We start with an antibody Fv modelled against a colicin immunity domain-containing protein from Citrobacter.

Target sequence: MTNASLWLIDSFLSGALSASEFDKHYSVAWRNYRDSDDINEIDENTKLYVDCVFTALDLYCSDPKLRDDNYLDDCALLSEVASLNKRWRGSD

Starting design: VH: QVQLVQSGAEVKKPGASVKVSCKASGYTSIYSFMHWVRQAPGQGLEWMGYIFVMDGLASYHQNFKDRVTMTRDTSISTAYMELSRLRSDDTAVYYCARNPVTPGGGYIMFIWGQGTTVTVSS VL: DIVMSQSPSSLSASVGDRVTITCKSSQSIYNVYKGTNSLAWYQQKPGKSPKLLIYWASSLESGVPDRFSGSGSGTDFTLTISSLQPEDFATYYCQQTQGTSTFGQGTKLEIK

This is the structural model for those sequences.
């Protein structure tokens, strides 16, 4: 489970996934993680990281017609996830 | 030693469908994209789409999205590509290709199947 | 889609020659978080599936001879074969490896 979330974040940051593709795949991985016993077997820094990425996705809207100032667009999502990744790598 | 073994050659009439399989041997990770790429005779490589093996969700190139369906069965390590409403210009070799181990390099195709020739003729 | 343009479309060279194949993308394929460009090079021999040579613009895949090298940045990329061997007869493709992936048209290399 942790491998799935981390793999997907790296794929997004590296440009293999668009923001909307990332949202789609990460939502499935997050729900499986949340509902599994694996949540208790990862370190707190990694748990915070993957949880904060999900929170960023909750604020993401891919449709510019539906998006207002309270939502992240594609570029803002990428910037936010990159910032979370940098903090996570620095907190080891 | 990961290998991708594809199903055999197909001959189809226009309007029919074809379903190509791609079985992975020696594969140990579901965190991978399985890509499908085709090559018409004497032509270059054309990316069709991918399926993420873990969740079974696919992304298709715009040129194929109305006619292609990509699926997989993790219990037998096999991915499928089905192309419907075939036309003569769908005659090509169809490849599956995969990045089995490198996070973030999802479109880098480290491993290719042998190819499946699909011939569409009236 | 990002358009990948290769040149030349074909060339002939002698064993031992230095060969350069170019690939140009319609927009930058640099990835700031990886610190490198999302570009791969493939070799395809007649009747065979493609074989990965180079990824992330300049990283050589395991088992690929070191006479192959990749360079470039932004939108302009090259594949170089420093000393051409008879087994290098093939068609070469570049690929941008971001999102909706696209390939160059190919360069057919013939040995004189």
């Amino acid at each position: 489970m942790t491998n799935a979330s981390l793999w997907l974040i790296d794929s997004f940051l590296s440009g293999a996934l668009s923001a909307s593709e990332f949202d789609k795949h990460y939502s499935v991985a997050w729900r499986n993680y949340r509902d599994s016993d694996d949540i208790n077997e990862i370190d707190e820094n990694t748990k915070l990281y993957v949880d904060c990425v999900f929170t960023a996705l909750d604020l993401y809207c891919s449709d510019p017609k539906l998006r207002d100032d309270n939502y992240l667009d594609d570029c803002a999502l990428l910037s936010e996830v990159a910032s979370l990744n940098k903090r996570w790598r620095g907190s080891d | 030693q990961v290998q991708l073994v594809q199903s055999g050659a197909e001959v189809k009439k226009p309007g029919a469908s074809v379903k190509v399989s791609c079985k992975a041997s020696g594969y140990t990770s579901i965190y991978s994209f399985m890509h499908w790429v085709r090559q018409a005779p004497g032509q270059g490589l054309e990316w069709m789409g991918y399926i993420f093996v873990m969740d079974g969700l696919a992304s298709y190139h715009q040129n194929f999205k109305d006619r292609v369906t990509m699926t997989r069965d993790t219990s037998i390590s096999t991915a499928y590509m089905e192309l419907s409403r075939l036309r003569s210009d769908d005659t090509a070799v169809y490849y599956c290709a995969r990045n089995p181990v490198t996070p973030g390099g999802g479109y880098i195709m480290f491993i290719w199947g042998q190819g499946t020739t699909v011939t569409v003729s009236s | 889609d990002i358009v990948m343009s290769q040149s030349p479309s074909s060339l002939s060279a002698s064993v031992g020659d230095r060969v350069t194949i170019t690939c140009k993308s319609s927009q930058s394929i640099y990835n700031v978080y990886k610190g490198t460009n999302s570009l791969a090079w493939y070799q395809q021999k007649p009747g065979k599936s493609p074989k990965l040579l180079i990824y992330w613009a300049s990283s050589l895949e395991s088992g690929v001879p070191d006479r192959f090298s990749g360079s470039g940045s932004g939108t302009d990329f090259t594949l170089t074969i420093s000393s051409l061997q008879p087994e290098d007869f093939a068609t070469y493709y570049c690929q941008q490896t971001q999102g909706t992936s696209t390939f160059g048209q190919g360069t057919k290399l013939e040995i004189k």

Every structure and binding effect here is computed, not measured. Numbering runs sequentially along each chain, without an antibody scheme.

In VH, Tyr31 rests on target Ala4 and Trp7, and Phe33 on Leu17. CDR-H2 follows the target helix bearing Glu21, Lys24 and His25, while CDR-H3 reaches Trp7, Asp10 and Ala16. In VL, CDR-L1 and CDR-L3 meet the target from Leu13 to Gly15, and Tyr33 extends to target Leu78 and Ala82. We compare each new design with the best so far, the working design.

## Design 1

We begin with VH Tyr31Ile + VH Phe52Tyr + VL Tyr33Leu. The original rings touch target Ala4 and Trp7, Leu8 and His25, and Leu78 and Ala82, respectively. The calculation strongly disfavors this combination. No reliable bound structure emerges, so we cannot tell which change matters.

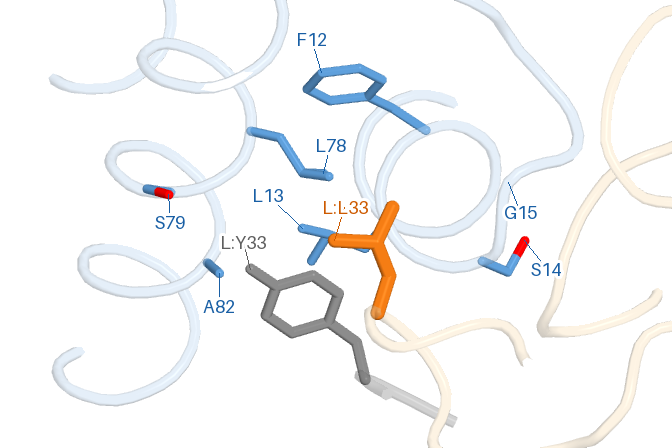
VL Tyr33Leu, laid onto the earlier pose, with the old side chain gray, the new one orange, and target residues including Leu78 and Ala82 blue. The close-ups each come from a single predicted structure, whose polar contacts are dashed; the text counts only contacts that most of the models share.

## Design 2

Now take VH Phe52Leu + VH Pro100Gln. Phe52 lies against target Leu8 and His25, while Pro100, in CDR-H3, makes no lasting contact. Predicted affinity increases greatly, and this becomes the working design.

Leu52 touches target Trp7 and His25, and VH Met54 shifts from target Ala29 to Ala4, Trp7 and Leu8. VH Asp55 leaves target Val28, and VL Tyr33 leaves Leu78. A smaller side chain may let CDR-H2 settle around Trp7, though removing the proline could also help by reshaping CDR-H3.

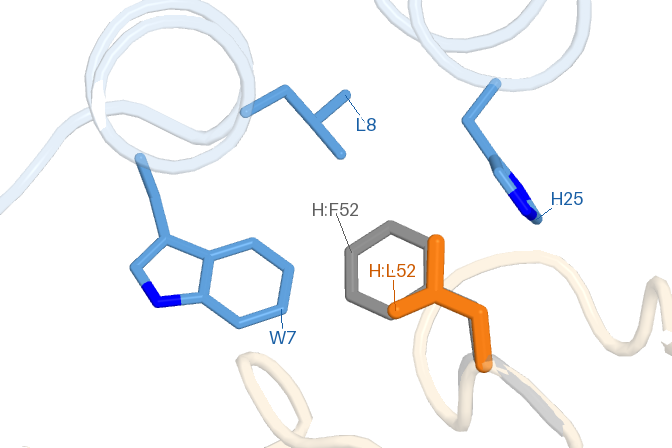
VH Phe52Leu beside target Trp7, Leu8 and His25.

## Design 3

Consider VH Tyr50Arg + VH Asp55Thr + VL Trp56Asn. Tyr50 hydrogen-bonds to target Glu21 and His25, Asp55 also bonds to His25, and Trp56 grazes target Ser14. The result is predicted to bind much more weakly.

Arg50 forms a salt bridge with Glu21 and bonds to the target's Ala16 backbone, and Thr55 keeps the His25 bond. But Asn56 has no stable contact, and VH Ala58 loses its backbone bond to target Lys24. The salt bridge may not repay the cost of stripping water from the charges.

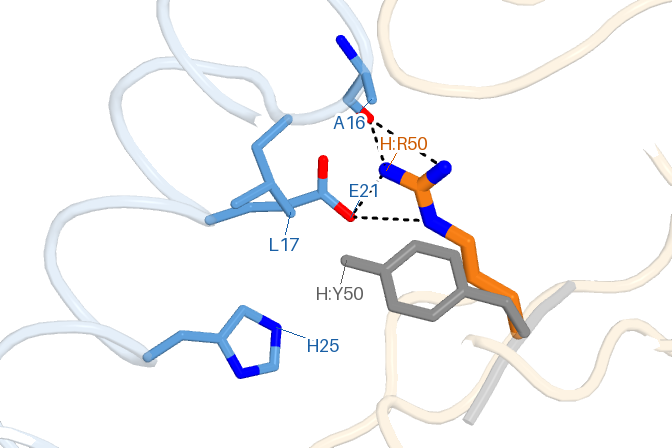
VH Tyr50Arg among target Ala16, Leu17, Glu21 and His25.

## Design 4

Here we have VH Tyr31Glu + VH Met54Phe + VL Thr36Lys. Tyr31 covers target Asn3, Ala4 and Trp7 and bonds to the Ala4 backbone. Met54 touches Ala4, Trp7 and Leu8, while Thr36 has no regular partner. Predicted affinity decreases.

Glu31 retains only Trp7, and Phe54 sits on target Ala4 and Ala29. Thinner packing on the target's first helix is a plausible cause.

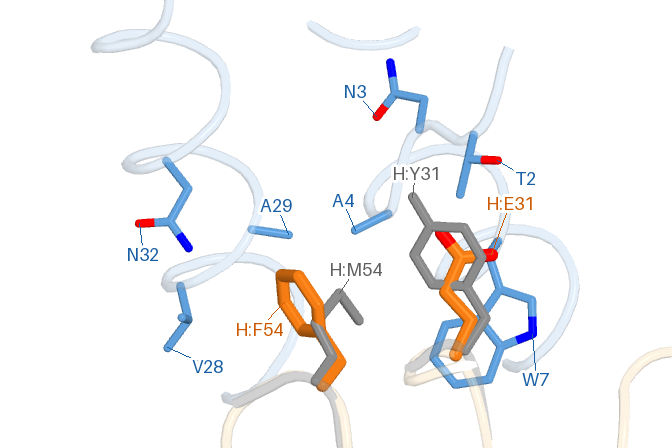
VH Tyr31Glu + VH Met54Phe near target Ala4, Trp7 and Ala29.

## Design 5

Next comes VH Tyr31Phe + VH Tyr50Thr + VL Lys34Glu. Tyr31 lies on that first helix, Tyr50 bonds to target Glu21 and His25, and Lys34 touches target Ser14. Together the changes are predicted to be very harmful, and the Fv cannot be placed with confidence. The new glutamate might repel target Asp10, but we have no contacts to check.

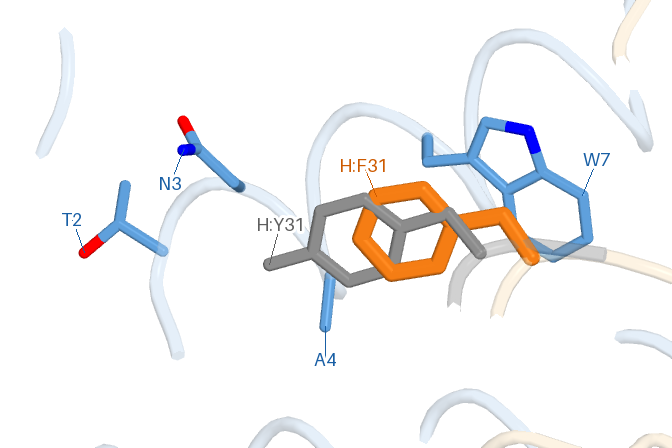
VH Tyr31Phe with target Asn3, Ala4 and Trp7.

## Design 6

In VH Tyr31Glu + VH Tyr107Phe, we replace the ring on target Asn3, Ala4 and Trp7 and the ring on target Ala16. The pair is disfavored by the calculation.

Phe107 still touches Ala16. Glu31 keeps Ala4, Trp7 and the backbone bond, but loses Asn3. Glutamate probably covers this surface less well than a ring, although the missing hydroxyl at 107 could contribute.

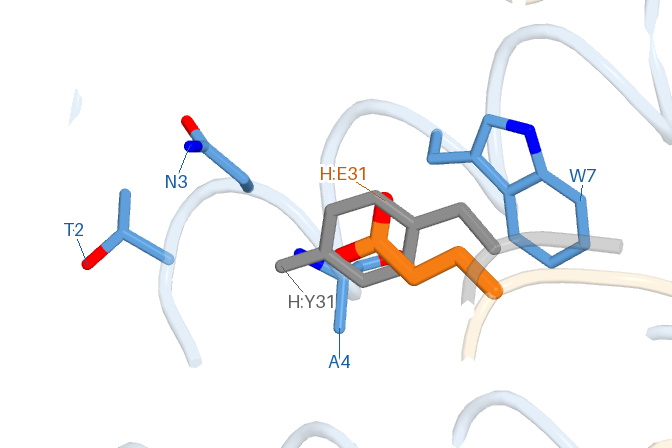
VH Tyr31Glu facing target Asn3, Ala4 and Trp7.

## Design 7

VL Ser101Tyr changes a CDR-L3 residue that has no persistent target contact. This design is predicted to bind more tightly, and we carry it forward.

Tyr101 rests on target Ala16 and hydrogen-bonds to its backbone. Meanwhile, VH Tyr50 trades its bonds with target Glu21 and His25 for packing against Leu17, and VH Ser59 lies against Glu21. The gain could come from the new ring's contacts or from this rearrangement.

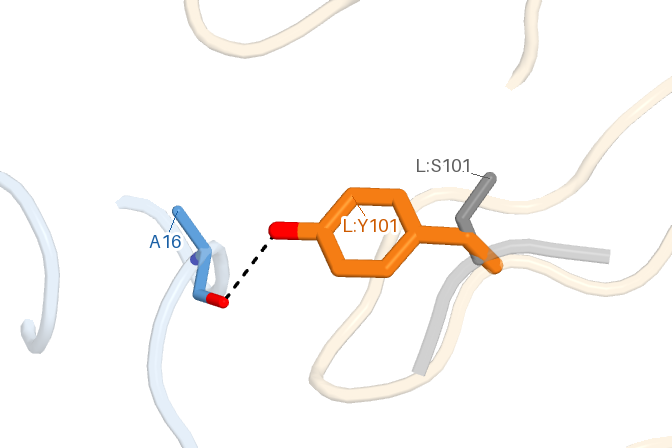
VL Ser101Tyr next to target Ala16.

## Design 8

We turn to VH Leu52Val + VH Met54Val + VH Met109Glu. Leu52 touches target Trp7 and His25, Met54 touches Ala4, Trp7 and Leu8, and Met109 has no consistent contact. The calculation favors the set, and all three changes enter the working design.

Val52 keeps its partners, while Val54 keeps only Trp7. VH Tyr31 and VH Val101 gain backbone hydrogen bonds to Trp7, although VH Tyr107 leaves target Ala16. Shorter side chains may let the loops approach more closely, but we cannot separate their effect from that of Glu109.

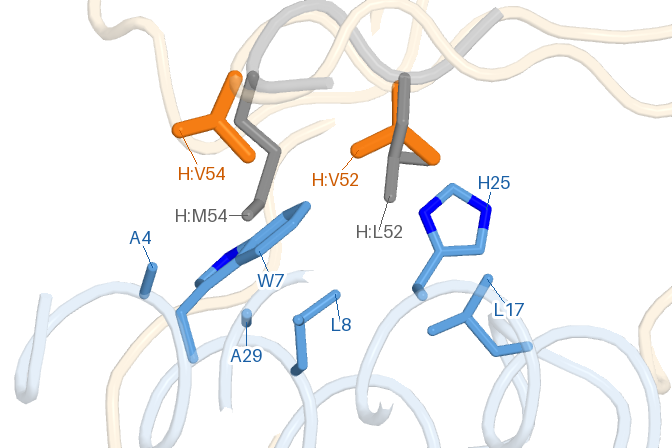
VH Leu52Val + VH Met54Val with target Ala4, Trp7, Leu8 and His25.

## Design 9

What about VH Tyr31Phe + VH Ser32Arg + VH Ser59Arg? Tyr31 sits on target Asn3, Ala4 and Trp7, Ser32 brushes Trp7, and Ser59 touches target Glu21. Predicted affinity falls sharply, with no dependable model of the complex. Long arginines may not fit where the serines sit, but that is conjecture.

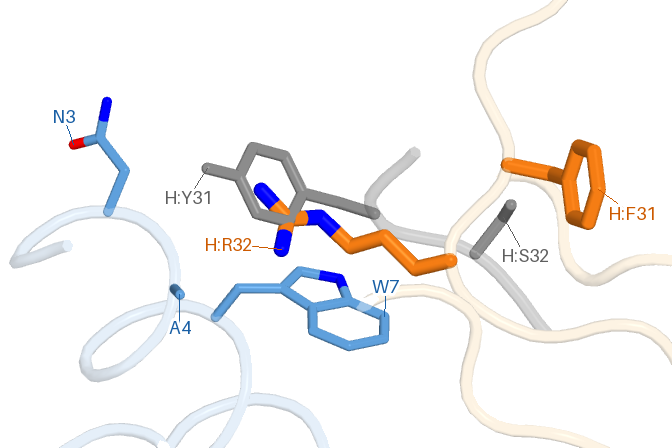
VH Tyr31Phe + VH Ser32Arg, laid onto the earlier pose beside target Asn3, Ala4 and Trp7.

## Design 10

VL Tyr33Phe removes the hydroxyl from a ring now lying on target Leu13 and Ala82. The change is predicted to be harmless, with no clear gain, so the working design keeps tyrosine. Phenylalanine makes the same contacts, suggesting that the hydroxyl adds little.

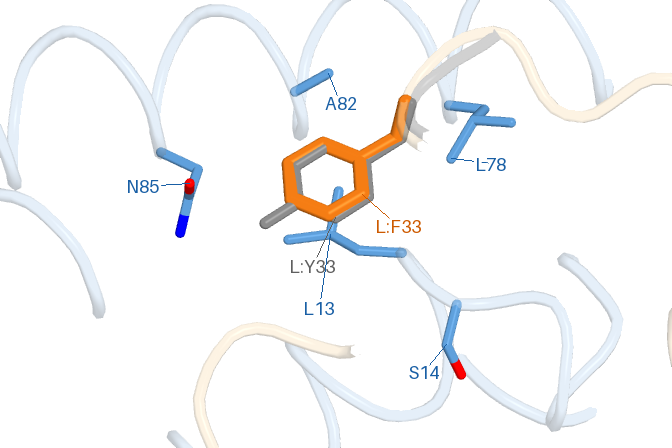
VL Tyr33Phe near target Leu13, Leu78 and Ala82.

## Design 11

Now we try VH Phe33Tyr + VH Tyr50Phe + VH Tyr107Val. Phe33 touches target Trp7, Ser11, Ala16 and Leu17, Tyr50 touches Leu17, and Tyr107 has no lasting partner. This design is predicted to bind more weakly.

Tyr33 hydrogen-bonds to Ser11, Phe50 stays on Leu17, and Val107 remains unengaged. VH Ser59 gains a bond to target Glu21, while VH Leu57 loses target Lys24. These contacts do not clearly explain the decline.

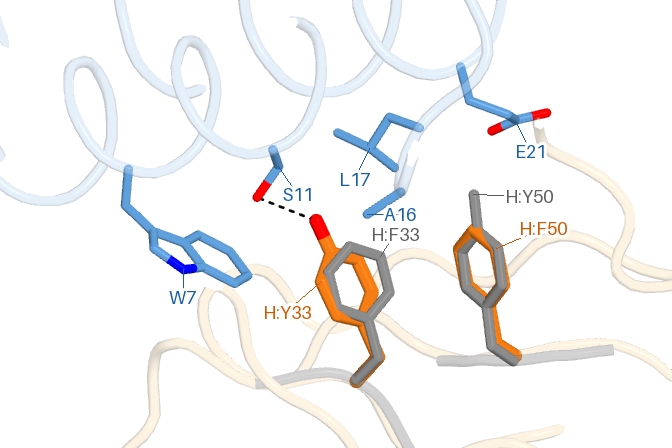
VH Phe33Tyr + VH Tyr50Phe with target Trp7, Ser11, Leu17 and Glu21.

## Design 12

Both changes in VH Val52Gln + VH Leu57Tyr fall in CDR-H2. Val52 meets target Trp7 and His25, and Leu57 meets target Lys24 and His25. The pair is heavily disfavored by the calculation, and the Fv finds no convincing placement. A polar amide between the target's rings, or crowding at 57, could be responsible.

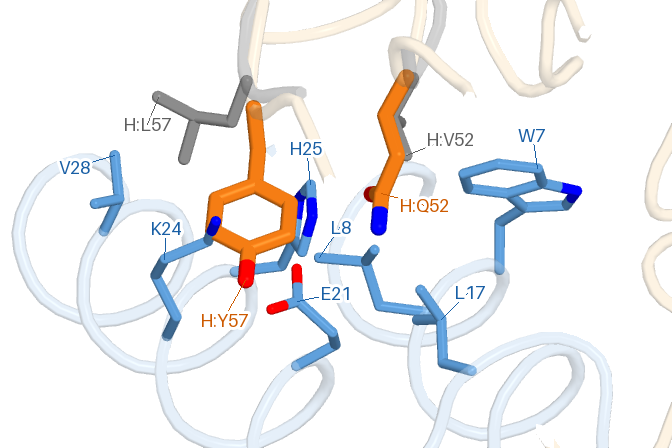
VH Val52Gln + VH Leu57Tyr, overlaid on the earlier pose near target Trp7, Lys24 and His25.

## Design 13

VL Tyr101Gly removes the side chain that touches target Ala16 and bonds to its backbone. Predicted affinity is essentially unchanged, and tyrosine stays in the working design.

Glycine makes no stable contact, so the ring's hold on Ala16 appears dispensable here. That cautions us against crediting those contacts for the gain in design 7.

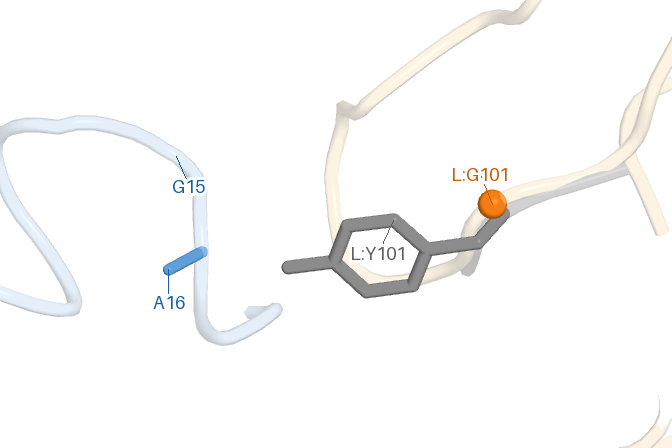
VL Tyr101Gly beside target Gly15 and Ala16.

## Design 14

Take VH Tyr31Ile + VH Gly105Lys + VH Tyr107Ile. Tyr31 covers target Asn3, Ala4 and Trp7, Gly105 skims target Asp10 and Ser14, and Tyr107 has no regular contact. The set is predicted to be severely harmful. The bound arrangement is too uncertain to read, though losing the ring at 31 or glycine's flexibility in CDR-H3 might explain the result.

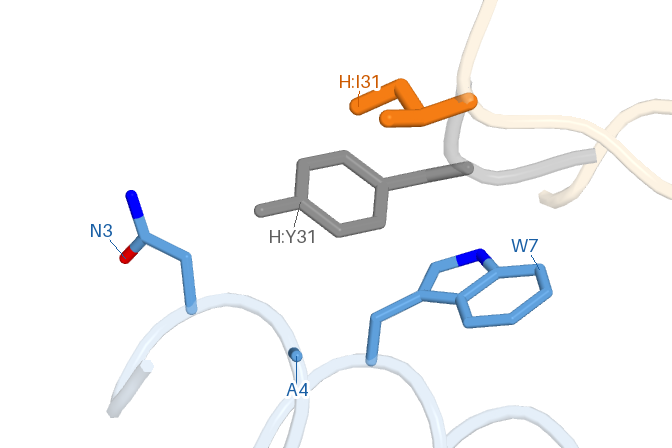
VH Tyr31Ile, placed on the earlier pose with target Asn3, Ala4 and Trp7.

## Design 15

VH Tyr31Glu + VH Val52Phe + VH Gln100Pro puts the starting residues at 52 and 100. Beforehand, Tyr31 touches target Asn3, Ala4 and Trp7, Val52 touches Trp7 and His25, and Gln100 has no steady partner. Predicted affinity drops steeply.

Glu31 only packs against Trp7, without the backbone bond. Phe52 lies on target Leu8 and His25, VH Val54 loses Trp7, and Pro100 stays out of contact. A looser grip on Trp7 is the likely reason.

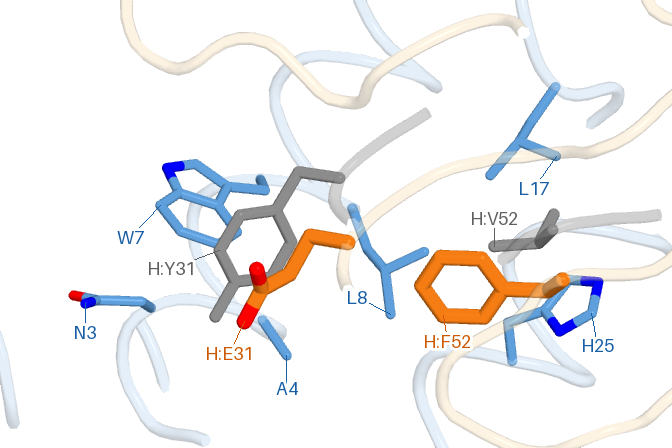
VH Tyr31Glu + VH Val52Phe among target Ala4, Trp7, Leu8 and His25.

## Design 16

Consider VH Phe33Tyr + VH Leu57Arg + VH Ala58Gln. Phe33 contacts target Trp7, Ser11, Ala16 and Leu17. Leu57 lies along target Lys24 and His25, and the Ala58 backbone bonds to Lys24. This design is predicted to bind far more weakly, and no trustworthy complex results. Repulsion between Arg57 and Lys24 is one possibility, and a poorly accommodated hydroxyl at 33 is another.

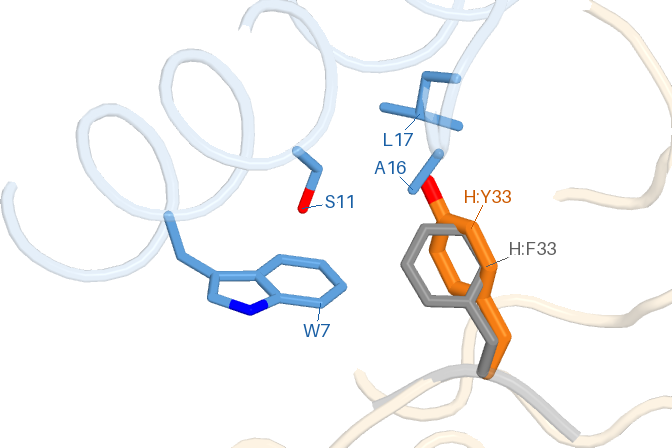
VH Phe33Tyr, laid onto the earlier pose by target Trp7, Ser11, Ala16 and Leu17.

## What the target wants

The best overall is design 8, predicted to bind much more tightly than the start, with a confidently modelled interface. It carries VH Phe52Val + VH Met54Val + VH Pro100Gln + VH Met109Glu + VL Ser101Tyr.

Final design: VH: QVQLVQSGAEVKKPGASVKVSCKASGYTSIYSFMHWVRQAPGQGLEWMGYIVVVDGLASYHQNFKDRVTMTRDTSISTAYMELSRLRSDDTAVYYCARNQVTPGGGYIEFIWGQGTTVTVSS VL: DIVMSQSPSSLSASVGDRVTITCKSSQSIYNVYKGTNSLAWYQQKPGKSPKLLIYWASSLESGVPDRFSGSGSGTDFTLTISSLQPEDFATYYCQQTQGTYTFGQGTKLEIK

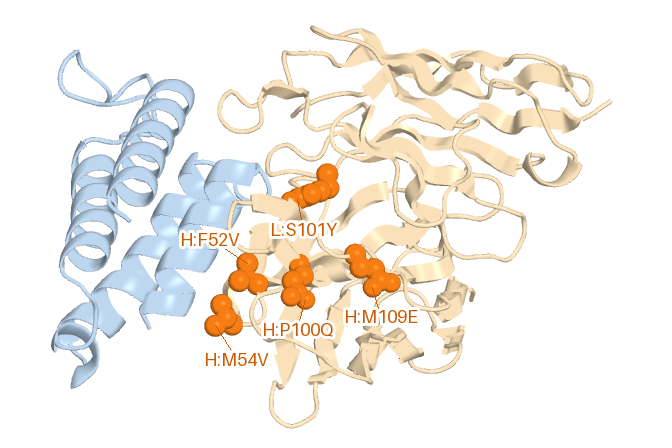
The whole final complex, with the target pale blue, the binder pale orange, and side chains that differ from the start as orange spheres.

The predictions favor a binder that closes around target Trp7, with tyrosine at VH 31, phenylalanine at VH 33, compact nonpolar side chains at VH 52 and 54, and backbone hydrogen bonds from VH 31 and 101. VH Gln100 and Glu109 accompany the gains without steady target contacts. All the VH changes come in groups, so these individual preferences remain inferences.

Around that core, the favored design sets VH Tyr50 on target Leu17, and holds target Lys24 and His25 with VH Asp55, Leu57 and the Ala58 backbone. VL Asn31 and Gly99 bond to the target backbone at Leu13 and Gly15. There is some freedom in VL, where position 33 accepts tyrosine or phenylalanine, and position 101 tyrosine or glycine.

The predictions argue against combinations that replace VH Tyr31, put aromatic or polar residues at VH 52, add a hydroxyl at VH 33, or bring arginine or lysine into the VH contact surface. Even a new salt bridge or hydrogen bond does not ensure tighter predicted binding, and a close fit around target Trp7 appears to be the better guide.